Researcher: The target is the Myb-like domain of human Myb/SANT-like DNA-binding domain-containing protein 1. Its site spans helices and a loop.

Target sequence: RNWTDAEMRGLMLVWEEFFDELKQTKRNAKVYEKMASKLFEMTGERRLGEEIKIKITNMTFQYRKLKCMTDSESAPPDWPYYLAID

Starting antibody Fv: VH: QVQLVQSGAEVKKPGSSVKVSCKASGGSFDKIKISWVRQAPGQGLEYLGYIVKVLRLTRYNQKFKGRVTITADKSTSTAYMELSSLRSEDTAVYYCARGNLFSEEDAGFRYWGQGTMVTVSS VL: DVVMTQSPLSLPVTLGQPASISCRSSQSAKFSEDDTILYWFQQRPGQSPRRLIYKASNRTSGVPDRFSGSGSGTDFTLKISRVEAEDVGVYYCMQDVQFPPTFGQGTKLEIK

The two are predicted to dock like this:
Amino acid sequence: RNWTDAEMRGLMLVWEEFFDELKQTKRNAKVYEKMASKLFEMTGERRLGEEIKIKITNMTFQYRKLKCMTDSESAPPDWPYYLAID
Amino acid sequence: QVQLVQSGAEVKKPGSSVKVSCKASGGSFDKIKISWVRQAPGQGLEYLGYIVKVLRLTRYNQKFKGRVTITADKSTSTAYMELSSLRSEDTAVYYCARGNLFSEEDAGFRYWGQGTMVTVSS
Amino acid sequence: DVVMTQSPLSLPVTLGQPASISCRSSQSAKFSEDDTILYWFQQRPGQSPRRLIYKASNRTSGVPDRFSGSGSGTDFTLKISRVEAEDVGVYYCMQDVQFPPTFGQGTKLEIK
């Protein structure tokens, strides 16, 4: 199902909070489970830890793609999450 | 230390509205969830709804849909619960409860206000 | 809504003796393998509720170690190893795995 605006705002906060733990943990399925629990507490929407991981992986891939384009072009991207991830 | 101080007791007539305040002190108003719970005299606890101000998100127990409104003012660190179309069965003590979203220990219903008695009588 | 059923509803206990309160949910309170969103609250006479236990078994800071929570799925227990006079009050379990959060009916603990 699609991510609502409230869910996306919650995801960005949760991602920021758990960012260092995600980097430090090689097998991070339990970190994503903790993130899913916090997102549920905030929004009331149930997401599997795997759904969180997939969403973040896709956004990270999109960010890296846009960053490569920005490095070779003068105009910044218009994707709304680019600056938050950067 | 986090403290939640609620507004004083109120006596209301049926059909009117009441707005109870809950002022947070001693902590950040950021990244918190504030819930409202009530308790009729001699009875158990009943959940009304919550606000997460930073997400601009509220949710209400469907039992009270259309009658309850929860808001928050970050500048005063105060949350509000308004209950409209009051009935005698709405006579209860109304509590606010708070948790920090990103703490294991300070999450979920960690801190409670002192309660606000609302009496609905003719 | 998830129905939370406590037993007993009235619990007279001799000082220094153990007490045990059961809570059963109509649906699982498990959010994930490691996360069960089940709380226990204590409400002393004339006071606000106080969180004793979160995530079924974690004691809130400042709660005496004579209080313990256990259980999983739909069956949960709050135990007090040695009841003291200050433990008089009403105890509530609550699930927050499915909105709205719901409470048990309460168990009134009294010293006999």

Modeller: Every structure and outcome here is predicted, not measured. Numbering runs sequentially along each chain; binder residues are marked VH or VL, and the rest are the target's. Each design edits the parent, the best so far.

Researcher: What about leucine in place of VH Phe109 and tyrosine in place of VL Phe31?

Modeller: Computed binding holds level, so the parent stays. Neither residue at VH 109 makes steady contact. The tyrosine keeps Ser37, Phe40 and Arg46 as partners, but loses Ala36 and a backbone hydrogen bond to Arg46.

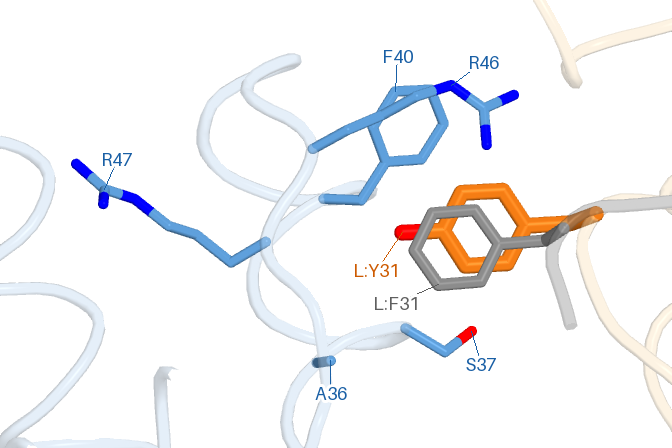
Tyrosine (orange) in place of VL Phe31 (gray), with target residues including Phe40 and Arg46 (blue). These views use one predicted model apiece and draw its polar contacts as dashes; the description keeps to bonds found in a majority of the models.

Researcher: Tyrosine in place of VH Leu57, with aspartate in place of VH Phe102?

Modeller: Computed binding goes down. The tyrosine keeps leucine's contacts and adds a hydrogen bond, but aspartate abandons the phenylalanine's patch of Leu13, Val14, Glu17 and Met42. A carboxylate probably suits that greasy, partly acidic surface poorly.

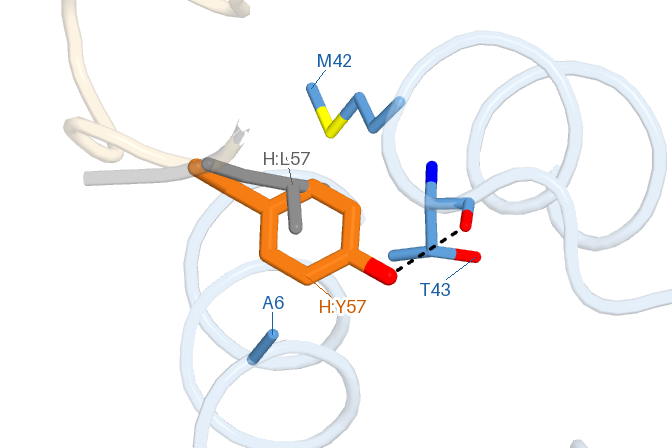
Tyrosine in place of VH Leu57, with Ala6, Met42 and Thr43.

Researcher: Asparagine in place of VH Leu57, and glutamine in place of VH Ala107?

Modeller: The predicted effect is negative. Asparagine trades packing against Thr43 for hydrogen bonds to the Met42 and Thr43 backbone, while VH Tyr50 loses its bond to Met42. Glutamine, like alanine, only grazes the target. The new bonds may not repay the cost of shedding water.

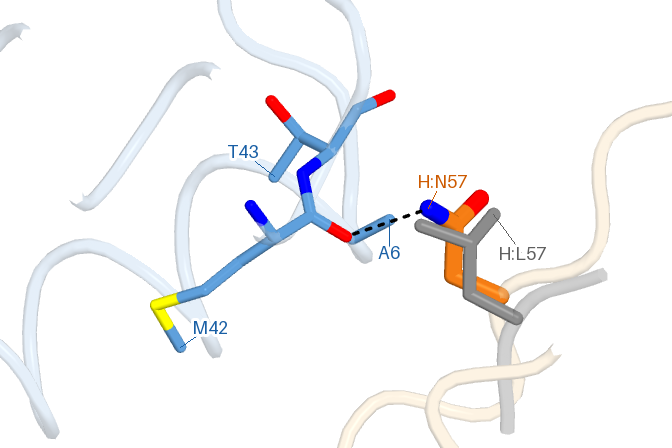
Asparagine in place of VH Leu57, with Ala6, Met42 and Thr43.

Researcher: Glutamate in place of VL Lys30, plus tyrosine in place of VL Phe31?

Modeller: Predicted binding hardly moves. VL 30 only brushes Arg46 with either charge. The tyrosine hydrogen-bonds to the Ala36 and Arg47 backbone, but gives up the bond to Arg46.

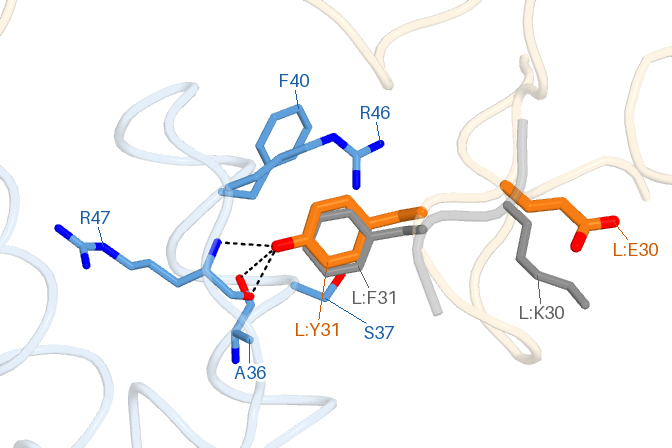
Glutamate and tyrosine in place of VL Lys30 and Phe31, with Ala36, Arg46 and Arg47.

Researcher: How about tyrosine in place of both VH Ala107 and VL Ile37?

Modeller: This design is predicted to bind more tightly and becomes the parent. Alanine scarcely reached Glu41, and isoleucine met only Phe40. Both rings now rest against Glu41, with VL Tyr37 also hydrogen-bonding to it and keeping Phe40. Their greater reach plausibly helps.

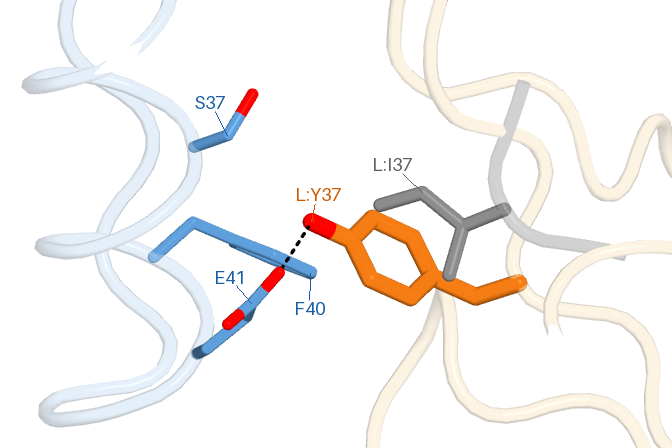
Tyrosine in place of VL Ile37, with Ser37, Phe40 and Glu41.

Researcher: Asparagine in place of VH Tyr107, and tryptophan in place of VL Phe31?

Modeller: The predicted effect is neutral. Asparagine replaces packing against Glu41 with a hydrogen bond, perhaps an even exchange. Tryptophan retains Ala36, Ser37 and Phe40 but leaves Arg46.

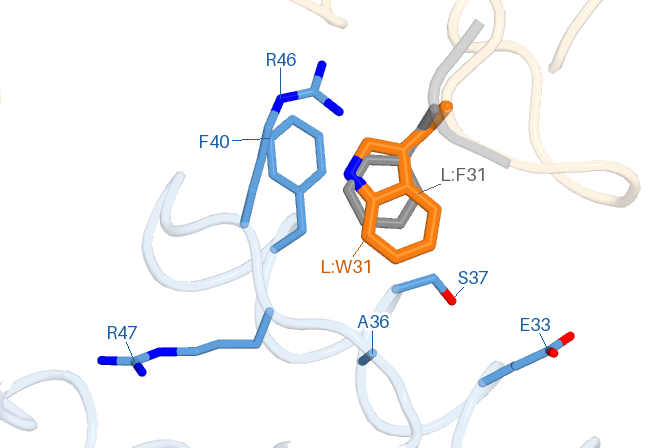
Tryptophan in place of VL Phe31, with Ala36, Ser37 and Phe40.

Researcher: Valine in place of VH Phe102, with aspartate in place of VH Ser103?

Modeller: Computed binding goes down slightly. Valine bonds to Lys38 through its backbone but seems too short to cover the Leu13 patch. Aspartate, like serine, only skims Lys38, and VH Glu104 loses its salt bridge there.

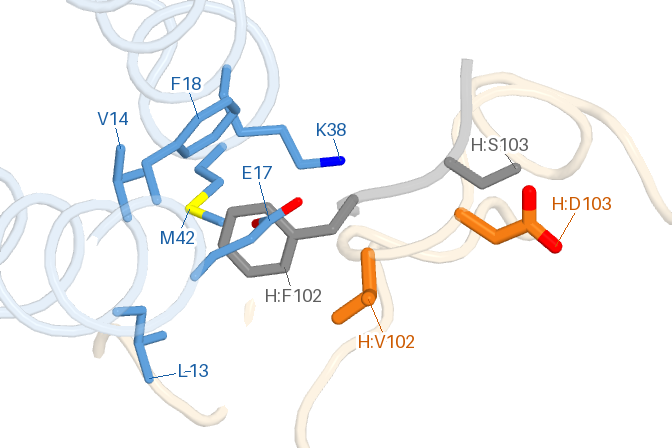
Valine and aspartate in place of VH Phe102 and Ser103, with Leu13, Val14 and Lys38.

Researcher: Valine in place of VH Thr58, and proline in place of VH Tyr107?

Modeller: Computed binding stays about the same. VH 58 has no lasting contact either way, and proline lies against Glu41 as tyrosine did, suggesting an aromatic ring is dispensable there.

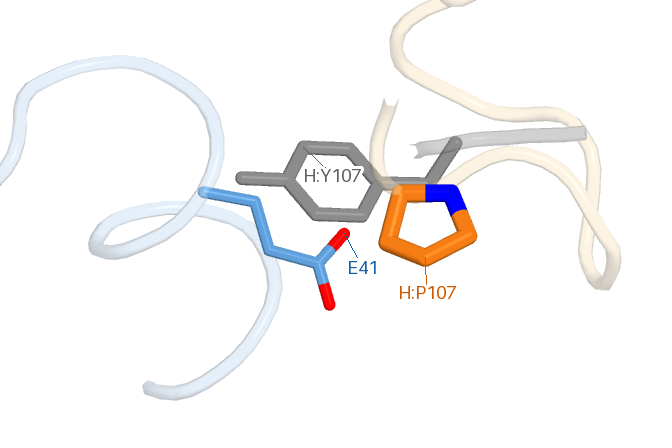
Proline in place of VH Tyr107, with Glu41.

Researcher: What of isoleucine in place of VH Val52 and leucine in place of VH Phe102?

Modeller: The pair is predicted to strengthen binding slightly and is carried forward. Isoleucine settles against Met42, which valine hardly reached in the parent, while leucine keeps all the phenylalanine's partners. Fuller nonpolar cover of Met42 may explain the gain.

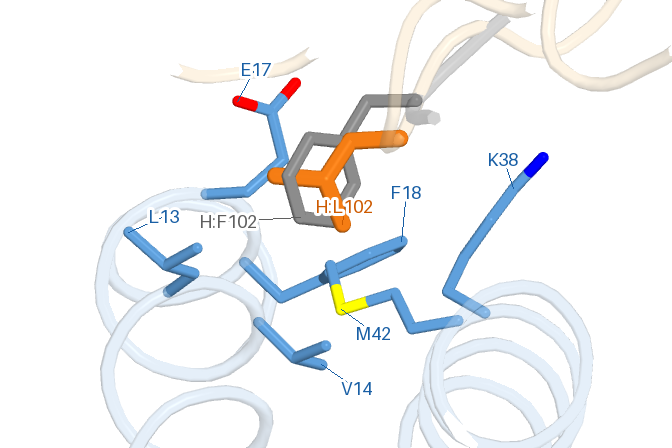
Leucine in place of VH Phe102, with Leu13, Val14 and Met42.

Researcher: Methionine in place of VH Phe109, with tyrosine in place of VL Phe31?

Modeller: There is little predicted change. VH 109 still lacks steady contact, and the tyrosine drops Ala36 and the Arg46 hydrogen bond while keeping the other packing.

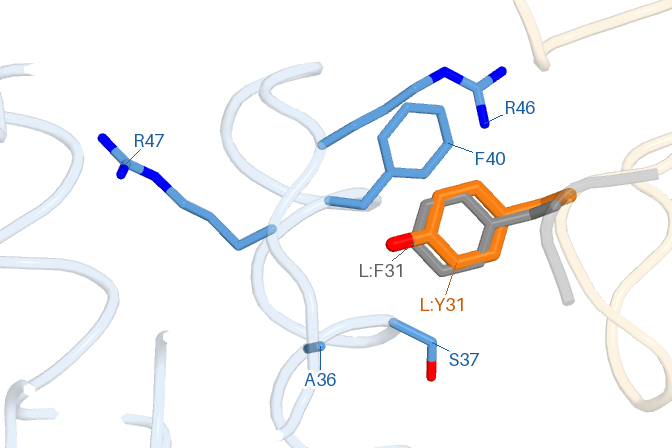
Tyrosine in place of VL Phe31, with Ala36, Phe40 and Arg46.

Researcher: Tyrosine in place of VL Phe31, with isoleucine in place of VL Asp35?

Modeller: Computed binding goes up slightly, making this the parent. The tyrosine loses Ala36 but keeps the backbone bond to Arg46. Aspartate hydrogen-bonded to Ser37 yet sat near Glu41; isoleucine merely brushes Ser37. Since tyrosine brought no gain in earlier pairings, relief of charge repulsion is a plausible, unproven cause.

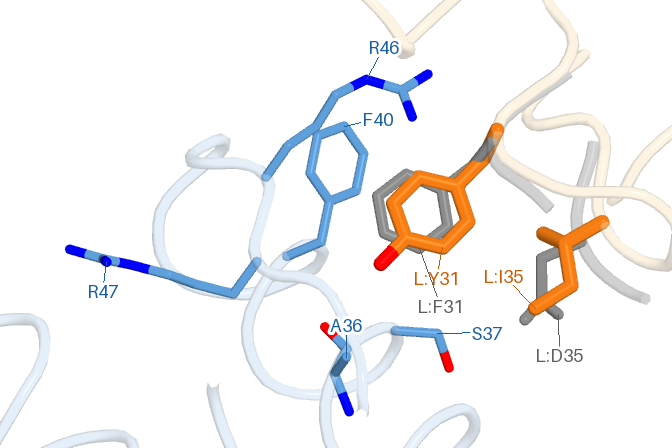
Tyrosine and isoleucine in place of VL Phe31 and Asp35, with Ser37, Phe40 and Arg46.

Researcher: Glutamate in place of VL Lys30, and arginine in place of VL Tyr37?

Modeller: This design is predicted to bind far more weakly. VL 30 remains peripheral. Arginine still meets Ser37 and Phe40 but, despite its positive charge, loses tyrosine's packing and hydrogen bond with Glu41. That loss probably matters, though VH Leu57 and VH Leu102 also shed contacts.

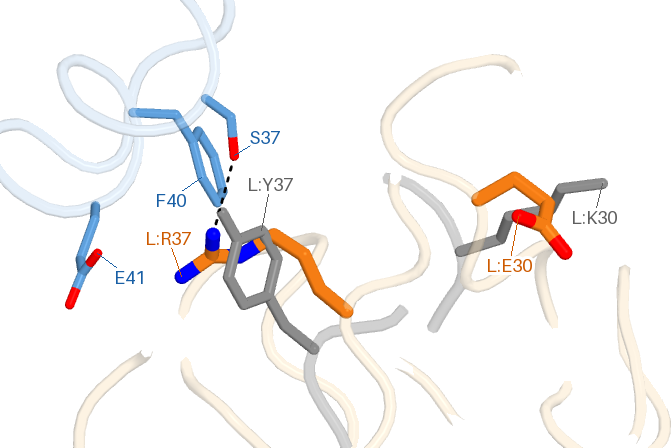
Glutamate and arginine in place of VL Lys30 and Tyr37, with Ser37, Phe40 and Glu41.

Researcher: Aspartate in place of VH Arg56, plus phenylalanine in place of VH Leu102?

Modeller: Computed binding is essentially unchanged. Aspartate removes a like charge beside Arg9 but also the packing against it, which may cancel out. Phenylalanine covers leucine's patch and additionally reaches Phe18.

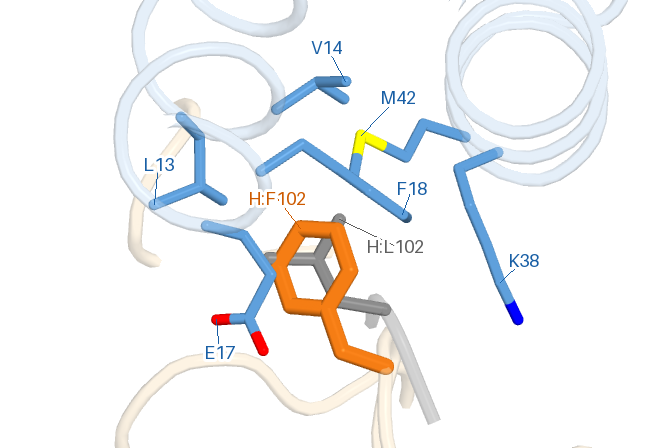
Phenylalanine in place of VH Leu102, with Leu13, Phe18 and Met42.

Researcher: Tryptophan in place of VL Tyr31, and serine in place of VL Ile35?

Modeller: The predicted effect is negligible. Tryptophan adds Ala36 to tyrosine's contacts, and serine grazes Ser37 as isoleucine did, so VL 35 apparently need not be hydrophobic.

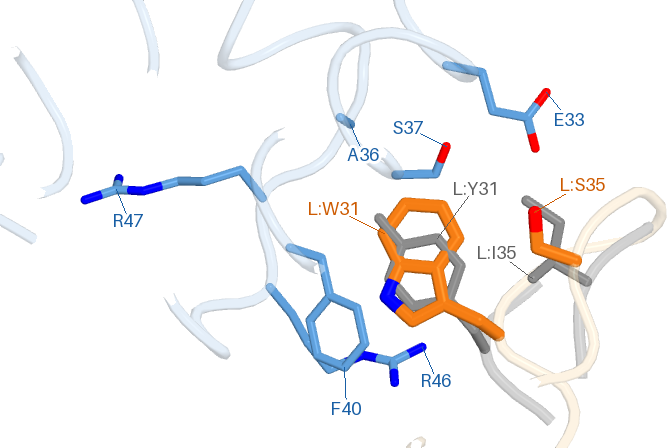
Tryptophan and serine in place of VL Tyr31 and Ile35, with Ala36, Ser37 and Phe40.

Researcher: Which design is best overall?

Modeller: The one carrying VH Ile52, Leu102 and Tyr107 with VL Tyr31, Ile35 and Tyr37. It is predicted to bind far more tightly than the start, with a confidently modelled interface.

Its sequence: VH: QVQLVQSGAEVKKPGSSVKVSCKASGGSFDKIKISWVRQAPGQGLEYLGYIIKVLRLTRYNQKFKGRVTITADKSTSTAYMELSSLRSEDTAVYYCARGNLLSEEDYGFRYWGQGTMVTVSS VL: DVVMTQSPLSLPVTLGQPASISCRSSQSAKYSEDITYLYWFQQRPGQSPRRLIYKASNRTSGVPDRFSGSGSGTDFTLKISRVEAEDVGVYYCMQDVQFPPTFGQGTKLEIK

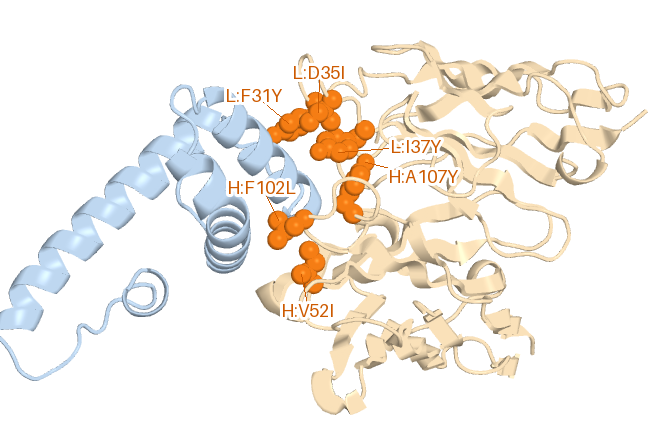
The final complex, target pale blue and binder pale orange, with changed side chains as orange spheres.

Researcher: What does this target want from a binder?

Modeller: The edits came in pairs, so individual roles are inferred. The predictions favor leucine or phenylalanine at VH 102 over Leu13 and Val14, isoleucine at VH 52 against Met42, and leucine at VH 57 against Ala6 and Thr43. Around Phe40 and Glu41, they favor tyrosine at VL 37 and an uncharged VL 35, while accepting any of the tested aromatics at VL 31 and varied side chains that reach Glu41 from VH 107. They argue against short or acidic residues at VH 102, asparagine at VH 57 and, especially, arginine at VL 37.